Redesigning the interface of a minibinder against an HPr protein

The target is an HPr family phosphocarrier protein from uncultured Blautia sp., with the sequence: MISKHIKFNSVEEITEFVNMMSRQGYNADLSRGSFIVDAKSILGVIALGLGQIIRMDIYLDKQATAYDVEQTFTKYYA

The starting design is a minibinder of 71 residues: EEYYRLVADDNGNLELVPAEPDEIDEYAIFDGKTYKIGAMIEDGYVYVSLVDEDGNVFPLKAFPLDDLLLQ

The site combines a strand edge with neighboring helices. Binder Ile29 and Asp31 form backbone hydrogen bonds with target Ile36 and Ser34, while binder Ala28, Phe30, Leu50 and Leu60 gather around target Phe35. The binder's strands also cover a hydrophobic helical patch made of target Ile42, Leu43, Ile46 and Ala47. Beside it, binder Glu26 hydrogen bonds to target Ser41, and binder Leu14 meets target Thr15. All structures and binding outcomes here are predictions from a modeled interface, not measurements.

The first design makes the change I37M, and predicted binding is essentially unchanged. On the binder's fourth strand, Ile37 rests against target Leu43. Methionine keeps that contact and reaches target Gly44, but the extra reach brings no evident benefit. The starting design remains the current lead.

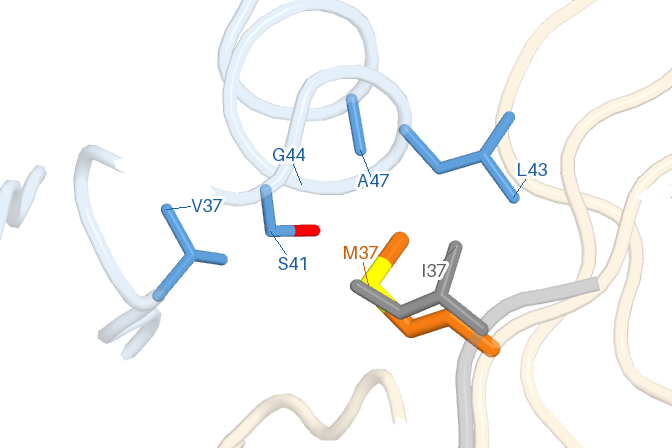
I37M near target Leu43 and Gly44, with the old side chain in gray, the new one in orange and target residues in blue. Here and below, any dashes link polar atoms that lie close in one sampled model; the text goes by what most predictions agree on, which may be fewer bonds.

With V48Y, predicted binding is reduced. Val48, on the binder's fifth strand, only grazes target Leu43, Ile46 and Ala47. A tyrosine ring may be too large for that space, although the new complex is too uncertain to show it.

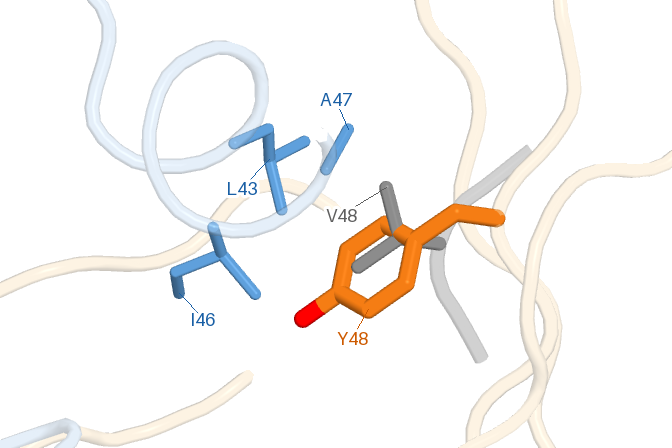
V48Y beside target Leu43, Ile46 and Ala47.

Pairing E26D with F30W leaves predicted binding about the same, and neither is kept. Both lie on the binder's third strand. The shorter aspartate retains the hydrogen bond to target Ser41 but loses the one to the Leu43 backbone. Tryptophan stays against target Phe35 and gives up Ser34. Together, these chemically conservative changes appear tolerable.

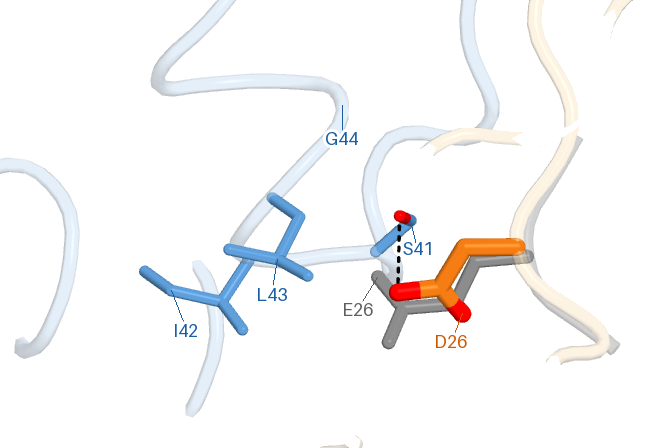
E26D with target Ser41, Ile42, Leu43 and Gly44.

A design carrying A28L, K61E and Q71R underperforms in silico. In the current lead, binder Ala28 touches target Phe35, binder Lys61 lies against target Ala47, and the binder's terminal Gln71 brushes target Glu12 and Thr15. The altered binder cannot be placed reliably, and no single change can be blamed.

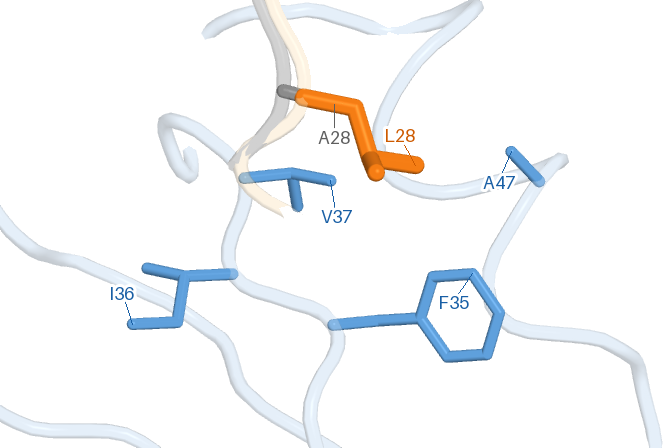
A28L near target Phe35, Ile36, Val37 and Ala47.

D67E is predicted to bind better and becomes the current lead. Asp67, in the binder's helix, has only a glancing contact with target Val11. Glutamate keeps the charge and makes no lasting contact with the target, so the contacts do not explain the gain. Glutamate generally suits a helix better than aspartate, which could help indirectly.

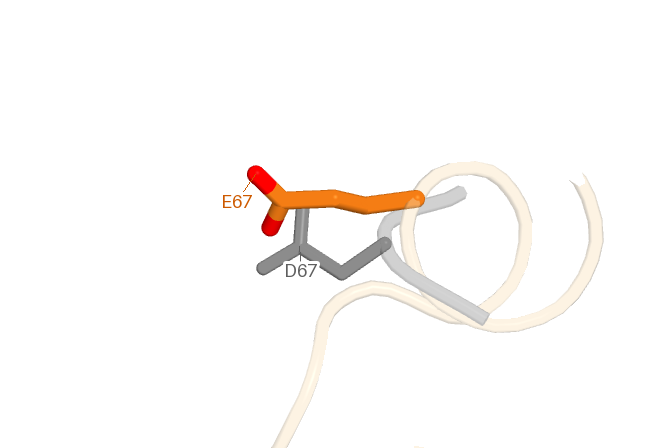
D67E with the old binder laid onto the new pose and no target residue near enough to draw.

Combining F30W with A39S greatly reduces predicted binding. Binder Phe30 ordinarily meets target Ser34 and Phe35, and Ala39 on the fourth strand meets target Leu43. No dependable arrangement emerges for the new design. Since F30W is tolerated alongside E26D, suspicion falls on placing a polar hydroxyl against a leucine, but A39S is not tested alone.

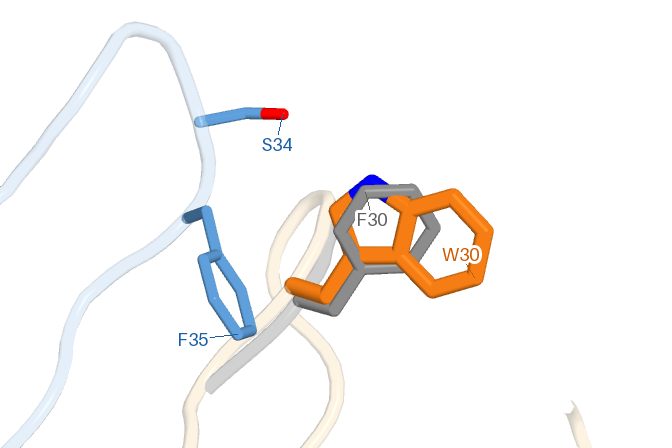
F30W beside target Ser34 and Phe35.

The changes G12L, F30K and I37M together leave predicted binding level with the current lead, which stays in place. Gly12, on the binder's second strand, scarcely reaches the target, whereas leucine lies against target Thr15, Glu16 and Asn19. Binder Lys30 keeps contact with target Phe35, and Met37 again reaches target Gly44. Elsewhere, binder Asp31 gains a hydrogen bond to target Ser34, and binder Leu50 leaves Phe35. Gains and losses may cancel.

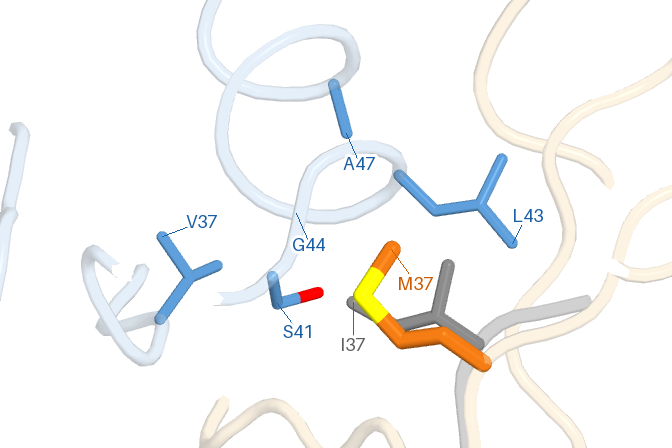
I37M among target Val37, Ser41, Leu43, Gly44 and Ala47.

E26V is predicted to bind far worse. In the current lead, binder Glu26 hydrogen bonds to target Ser41 and to the backbone of Ile42 and Leu43. This looks like a carboxylate capping the exposed amide groups at the start of a helix. A valine side chain cannot accept such bonds, a likely reason for the loss, although its own placement is unresolved.

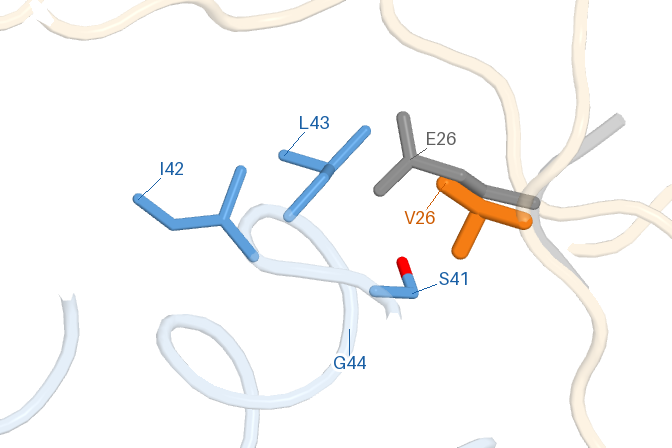
E26V next to target Ser41, Ile42 and Leu43.

G12L with F30L outperforms the current lead in silico, and both changes are carried forward. Binder Leu12 again covers target Thr15, Glu16 and Asn19, while binder Leu30 keeps target Phe35 and lets go of Ser34. Binder Asp31 and Leu50 respond as they do in the G12L, F30K and I37M design, so these contacts alone do not ensure a gain. Leucine may suit the aromatic ring better than lysine does, or retaining binder Ile37 may matter.

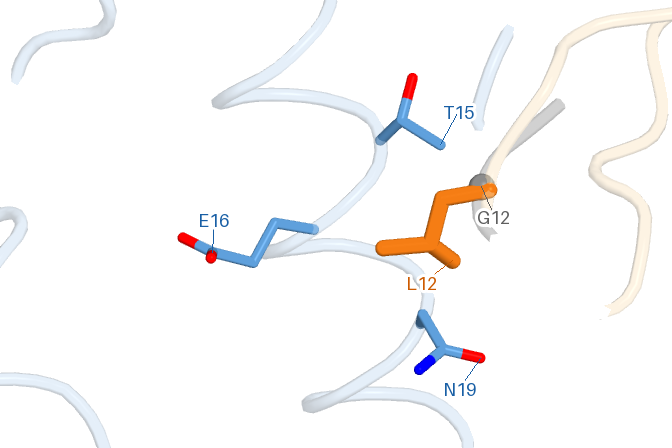
G12L with target Thr15, Glu16 and Asn19.

Predicted binding is sharply reduced by E26R with K61E. Binder Arg26 touches target Lys40 and Ser41 but makes none of the glutamate's hydrogen bonds, and it brings a positive charge toward a lysine. On the binder's sixth strand, Glu61 only skims target Ile46 and Ala47. The lost bonds are a plausible cause, though either charge reversal may contribute.

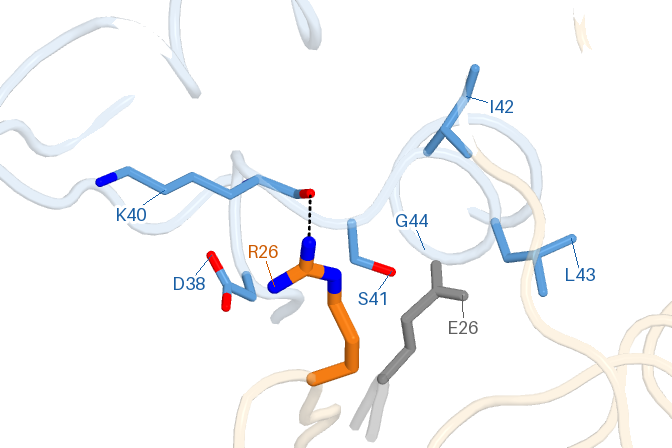
E26R near target Asp38, Lys40, Ser41 and Leu43.

Made alone on the current lead, I37M is predicted to bind worse. Methionine once more touches target Leu43 and Gly44, but binder Glu26 now loses its bond to the target Ile42 backbone, and binder Leu68 parts from target Val11. The longer side chain may shift how the binder sits. A change that is neutral in one background can carry a cost in another.

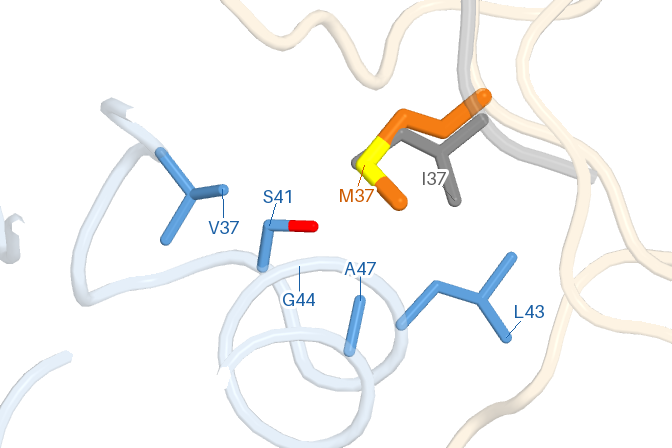
I37M beside target Ser41, Leu43 and Gly44.

With G38A, F58I and L60V, predicted binding is improved, and all three enter the current lead. Binder position 38 remains at the fringe of target Leu43, and position 58 has no persistent target contact before or after. On the sixth strand, Val60 meets target Ala47, where Leu60 met target Phe35. Binder Val48 also settles against Ala47, and binder Leu50 returns to Phe35. The sheet may fit more closely, but the credit belongs to the set.

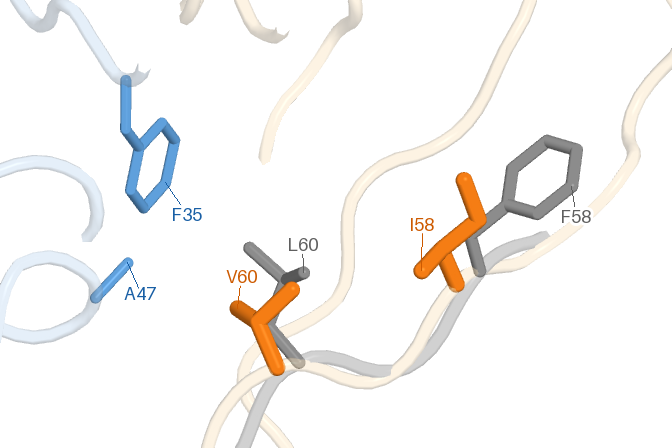
L60V and F58I with target Phe35 and Ala47.

The design combining E26Y and V60L underperforms by a wide margin in silico and yields no trustworthy model of the complex. It removes the binder carboxylate that bonds to target Ser41, Ile42 and Leu43, along with the valine against target Ala47. The result echoes E26V, although the reversion at position 60 may add to the loss.

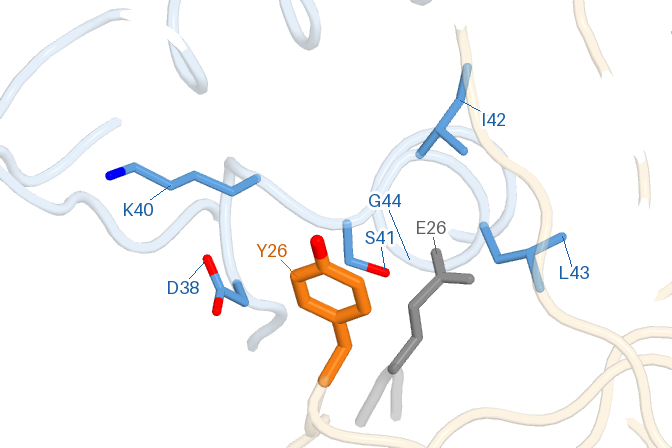
E26Y near target Lys40, Ser41, Ile42 and Leu43.

L14I reduces predicted binding. Leu14, on the binder's second strand, sits against target Thr15, whereas isoleucine only grazes target Val11 and Thr15. Nearby, binder Leu12 loses target Asn19. The two side chains are isomers, so the cost here seems to arise from branching closer to the backbone.

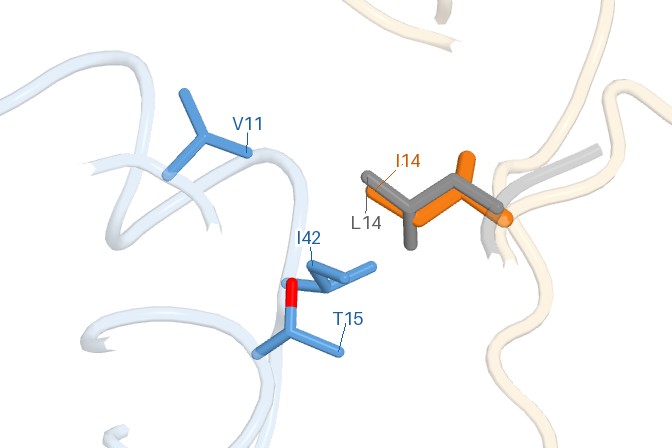
L14I among target Val11, Thr15 and Ile42.

K61Q improves predicted binding and is adopted into the current lead. Binder Lys61 touches target Ala47 but holds its positive charge near target Arg32. Glutamine preserves the contact, removes the charge and hydrogen bonds to the Ala47 backbone. Binder Phe63 also picks up target Val11. Relief of repulsion and the new bond probably both help.

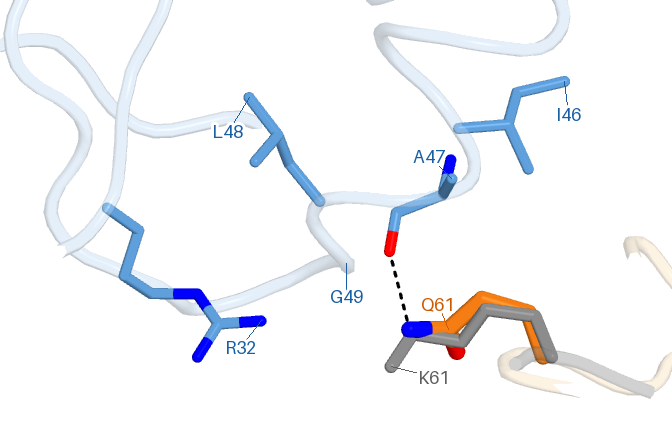
K61Q with target Arg32, Ile46 and Ala47.

L14E together with E26A is predicted to bind much worse. Binder Glu14 trades target Thr15 for Ile42, and binder Ala26 hardly reaches target Ser41, forfeiting the glutamate's hydrogen bonds. Binder Leu12 loses target Thr15 and Glu16, and binder Val48 loses target Leu43. New contacts with target Gly49 and Val11 evidently do not compensate for disturbing two sensitive positions.

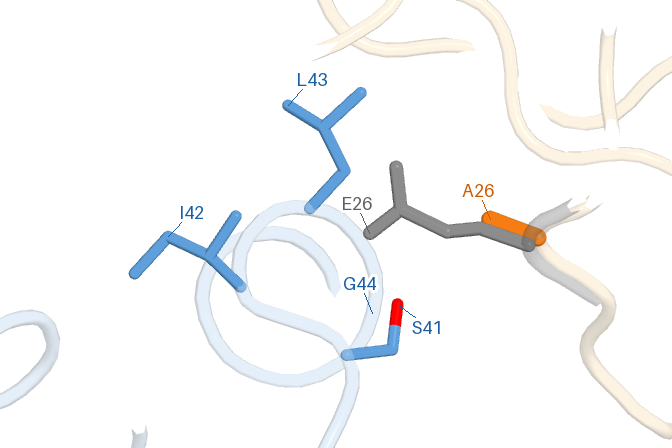
E26A beside target Ser41, Ile42 and Leu43.

After I37V, predicted binding is about unchanged, and the current lead keeps isoleucine. The smaller valine still reaches target Leu43, although binder Ala28 slips away from target Phe35. A compact, branched hydrophobic side chain appears sufficient here.

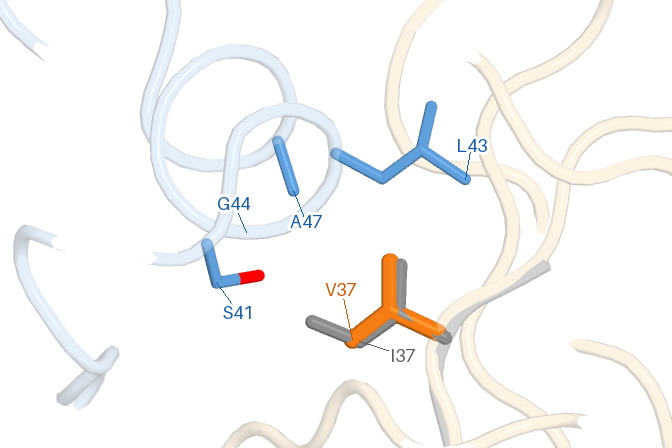
I37V near target Leu43, Gly44 and Ala47.

A design with L14I, D31E and Q61S strongly underperforms in silico. Binder Ile14 maintains contact with target Thr15 this time. In the binder's loop, Glu31 keeps the backbone pairing with target Ser34 but loses aspartate's additional hydrogen bond. Binder Ser61 bonds to the backbone of target Ile46 instead of Ala47. L14I is unfavorable alone, and the altered polar contacts may deepen the loss.

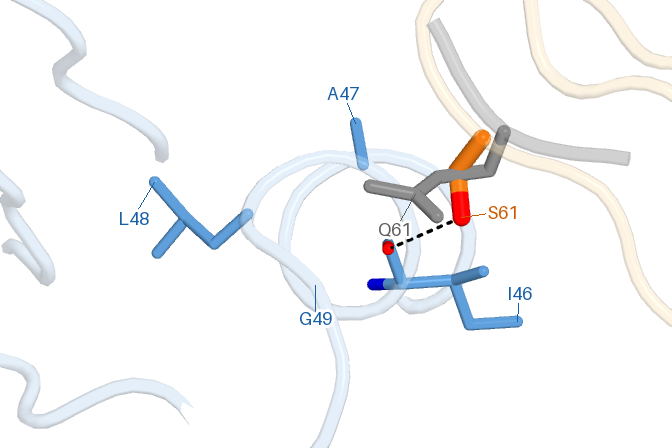
Q61S with target Ile46, Ala47, Leu48 and Gly49.

For L6W, I37T and Q61T together, predicted binding is greatly reduced. Trp6, on the binder's first strand, retains leucine's contacts with target Ile42 and Leu43, and binder Thr37 still meets Leu43. Binder Thr61 loses the hydrogen bond to target Ala47, while binder Leu12 exchanges target Thr15 and Glu16 for Arg23. Added bulk, a hydroxyl in the hydrophobic patch and the missing bond are all possible causes.

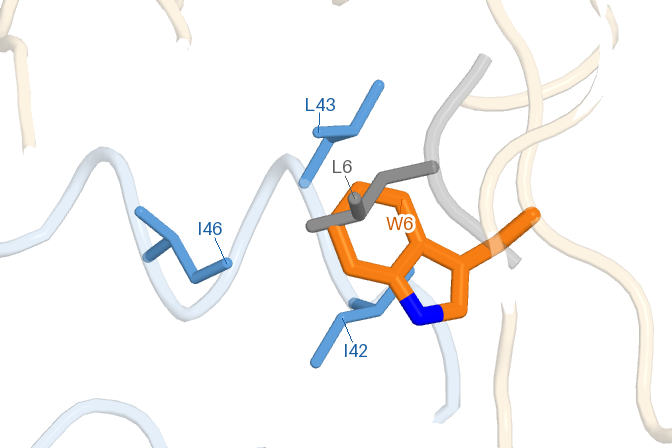
L6W beside target Ile42, Leu43 and Ile46.

The best design overall carries G12L, F30L, G38A, F58I, L60V, K61Q and D67E. It is predicted to bind far better than the starting design, with a confidently modeled interface. Its sequence is: EEYYRLVADDNLNLELVPAEPDEIDEYAILDGKTYKIAAMIEDGYVYVSLVDEDGNVIPVQAFPLDELLLQ

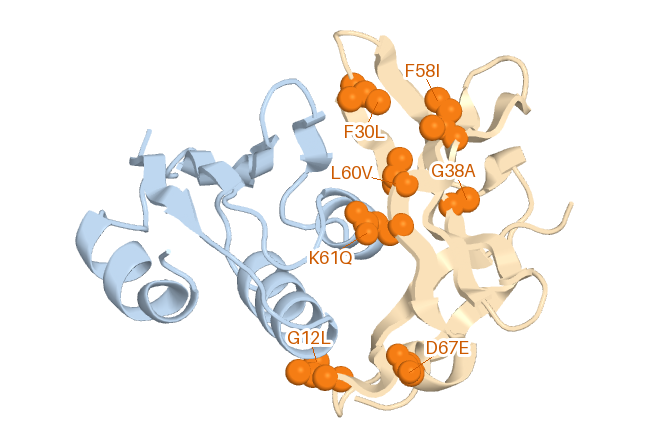
The final complex, with the target in pale blue, the binder in pale orange and side chains that differ from the start as orange spheres.

Against this target, the predictions favor a binder sheet that pairs with the backbone of target Ser34 and Ile36 through positions 29 and 31, and places a carboxylate at position 26 beside target Ser41, Ile42 and Leu43. Glutamate bonds most fully there, aspartate appears tolerable, and every design lacking the acid is predicted to bind far worse. At binder position 61 they favor neutral glutamine, which reaches the target Ala47 backbone without bringing positive charge toward Arg32.

Around these polar anchors, the predictions favor hydrophobic side chains of modest size: binder Leu6, Ala39, Val48 and isoleucine or valine at 37 over target Leu43; binder Ala28, Leu30 and Leu50 around target Phe35; binder Val60 at target Ala47; and binder Leu12 and Leu14 along target Thr15. Several of these are supported only in combination, and binder Glu67 is favored without a direct contact. The predictions argue against tyrosine at 48, isoleucine at 14, methionine at 37 and, less certainly, polar side chains at 37 or 39, facing the target's hydrophobic patch.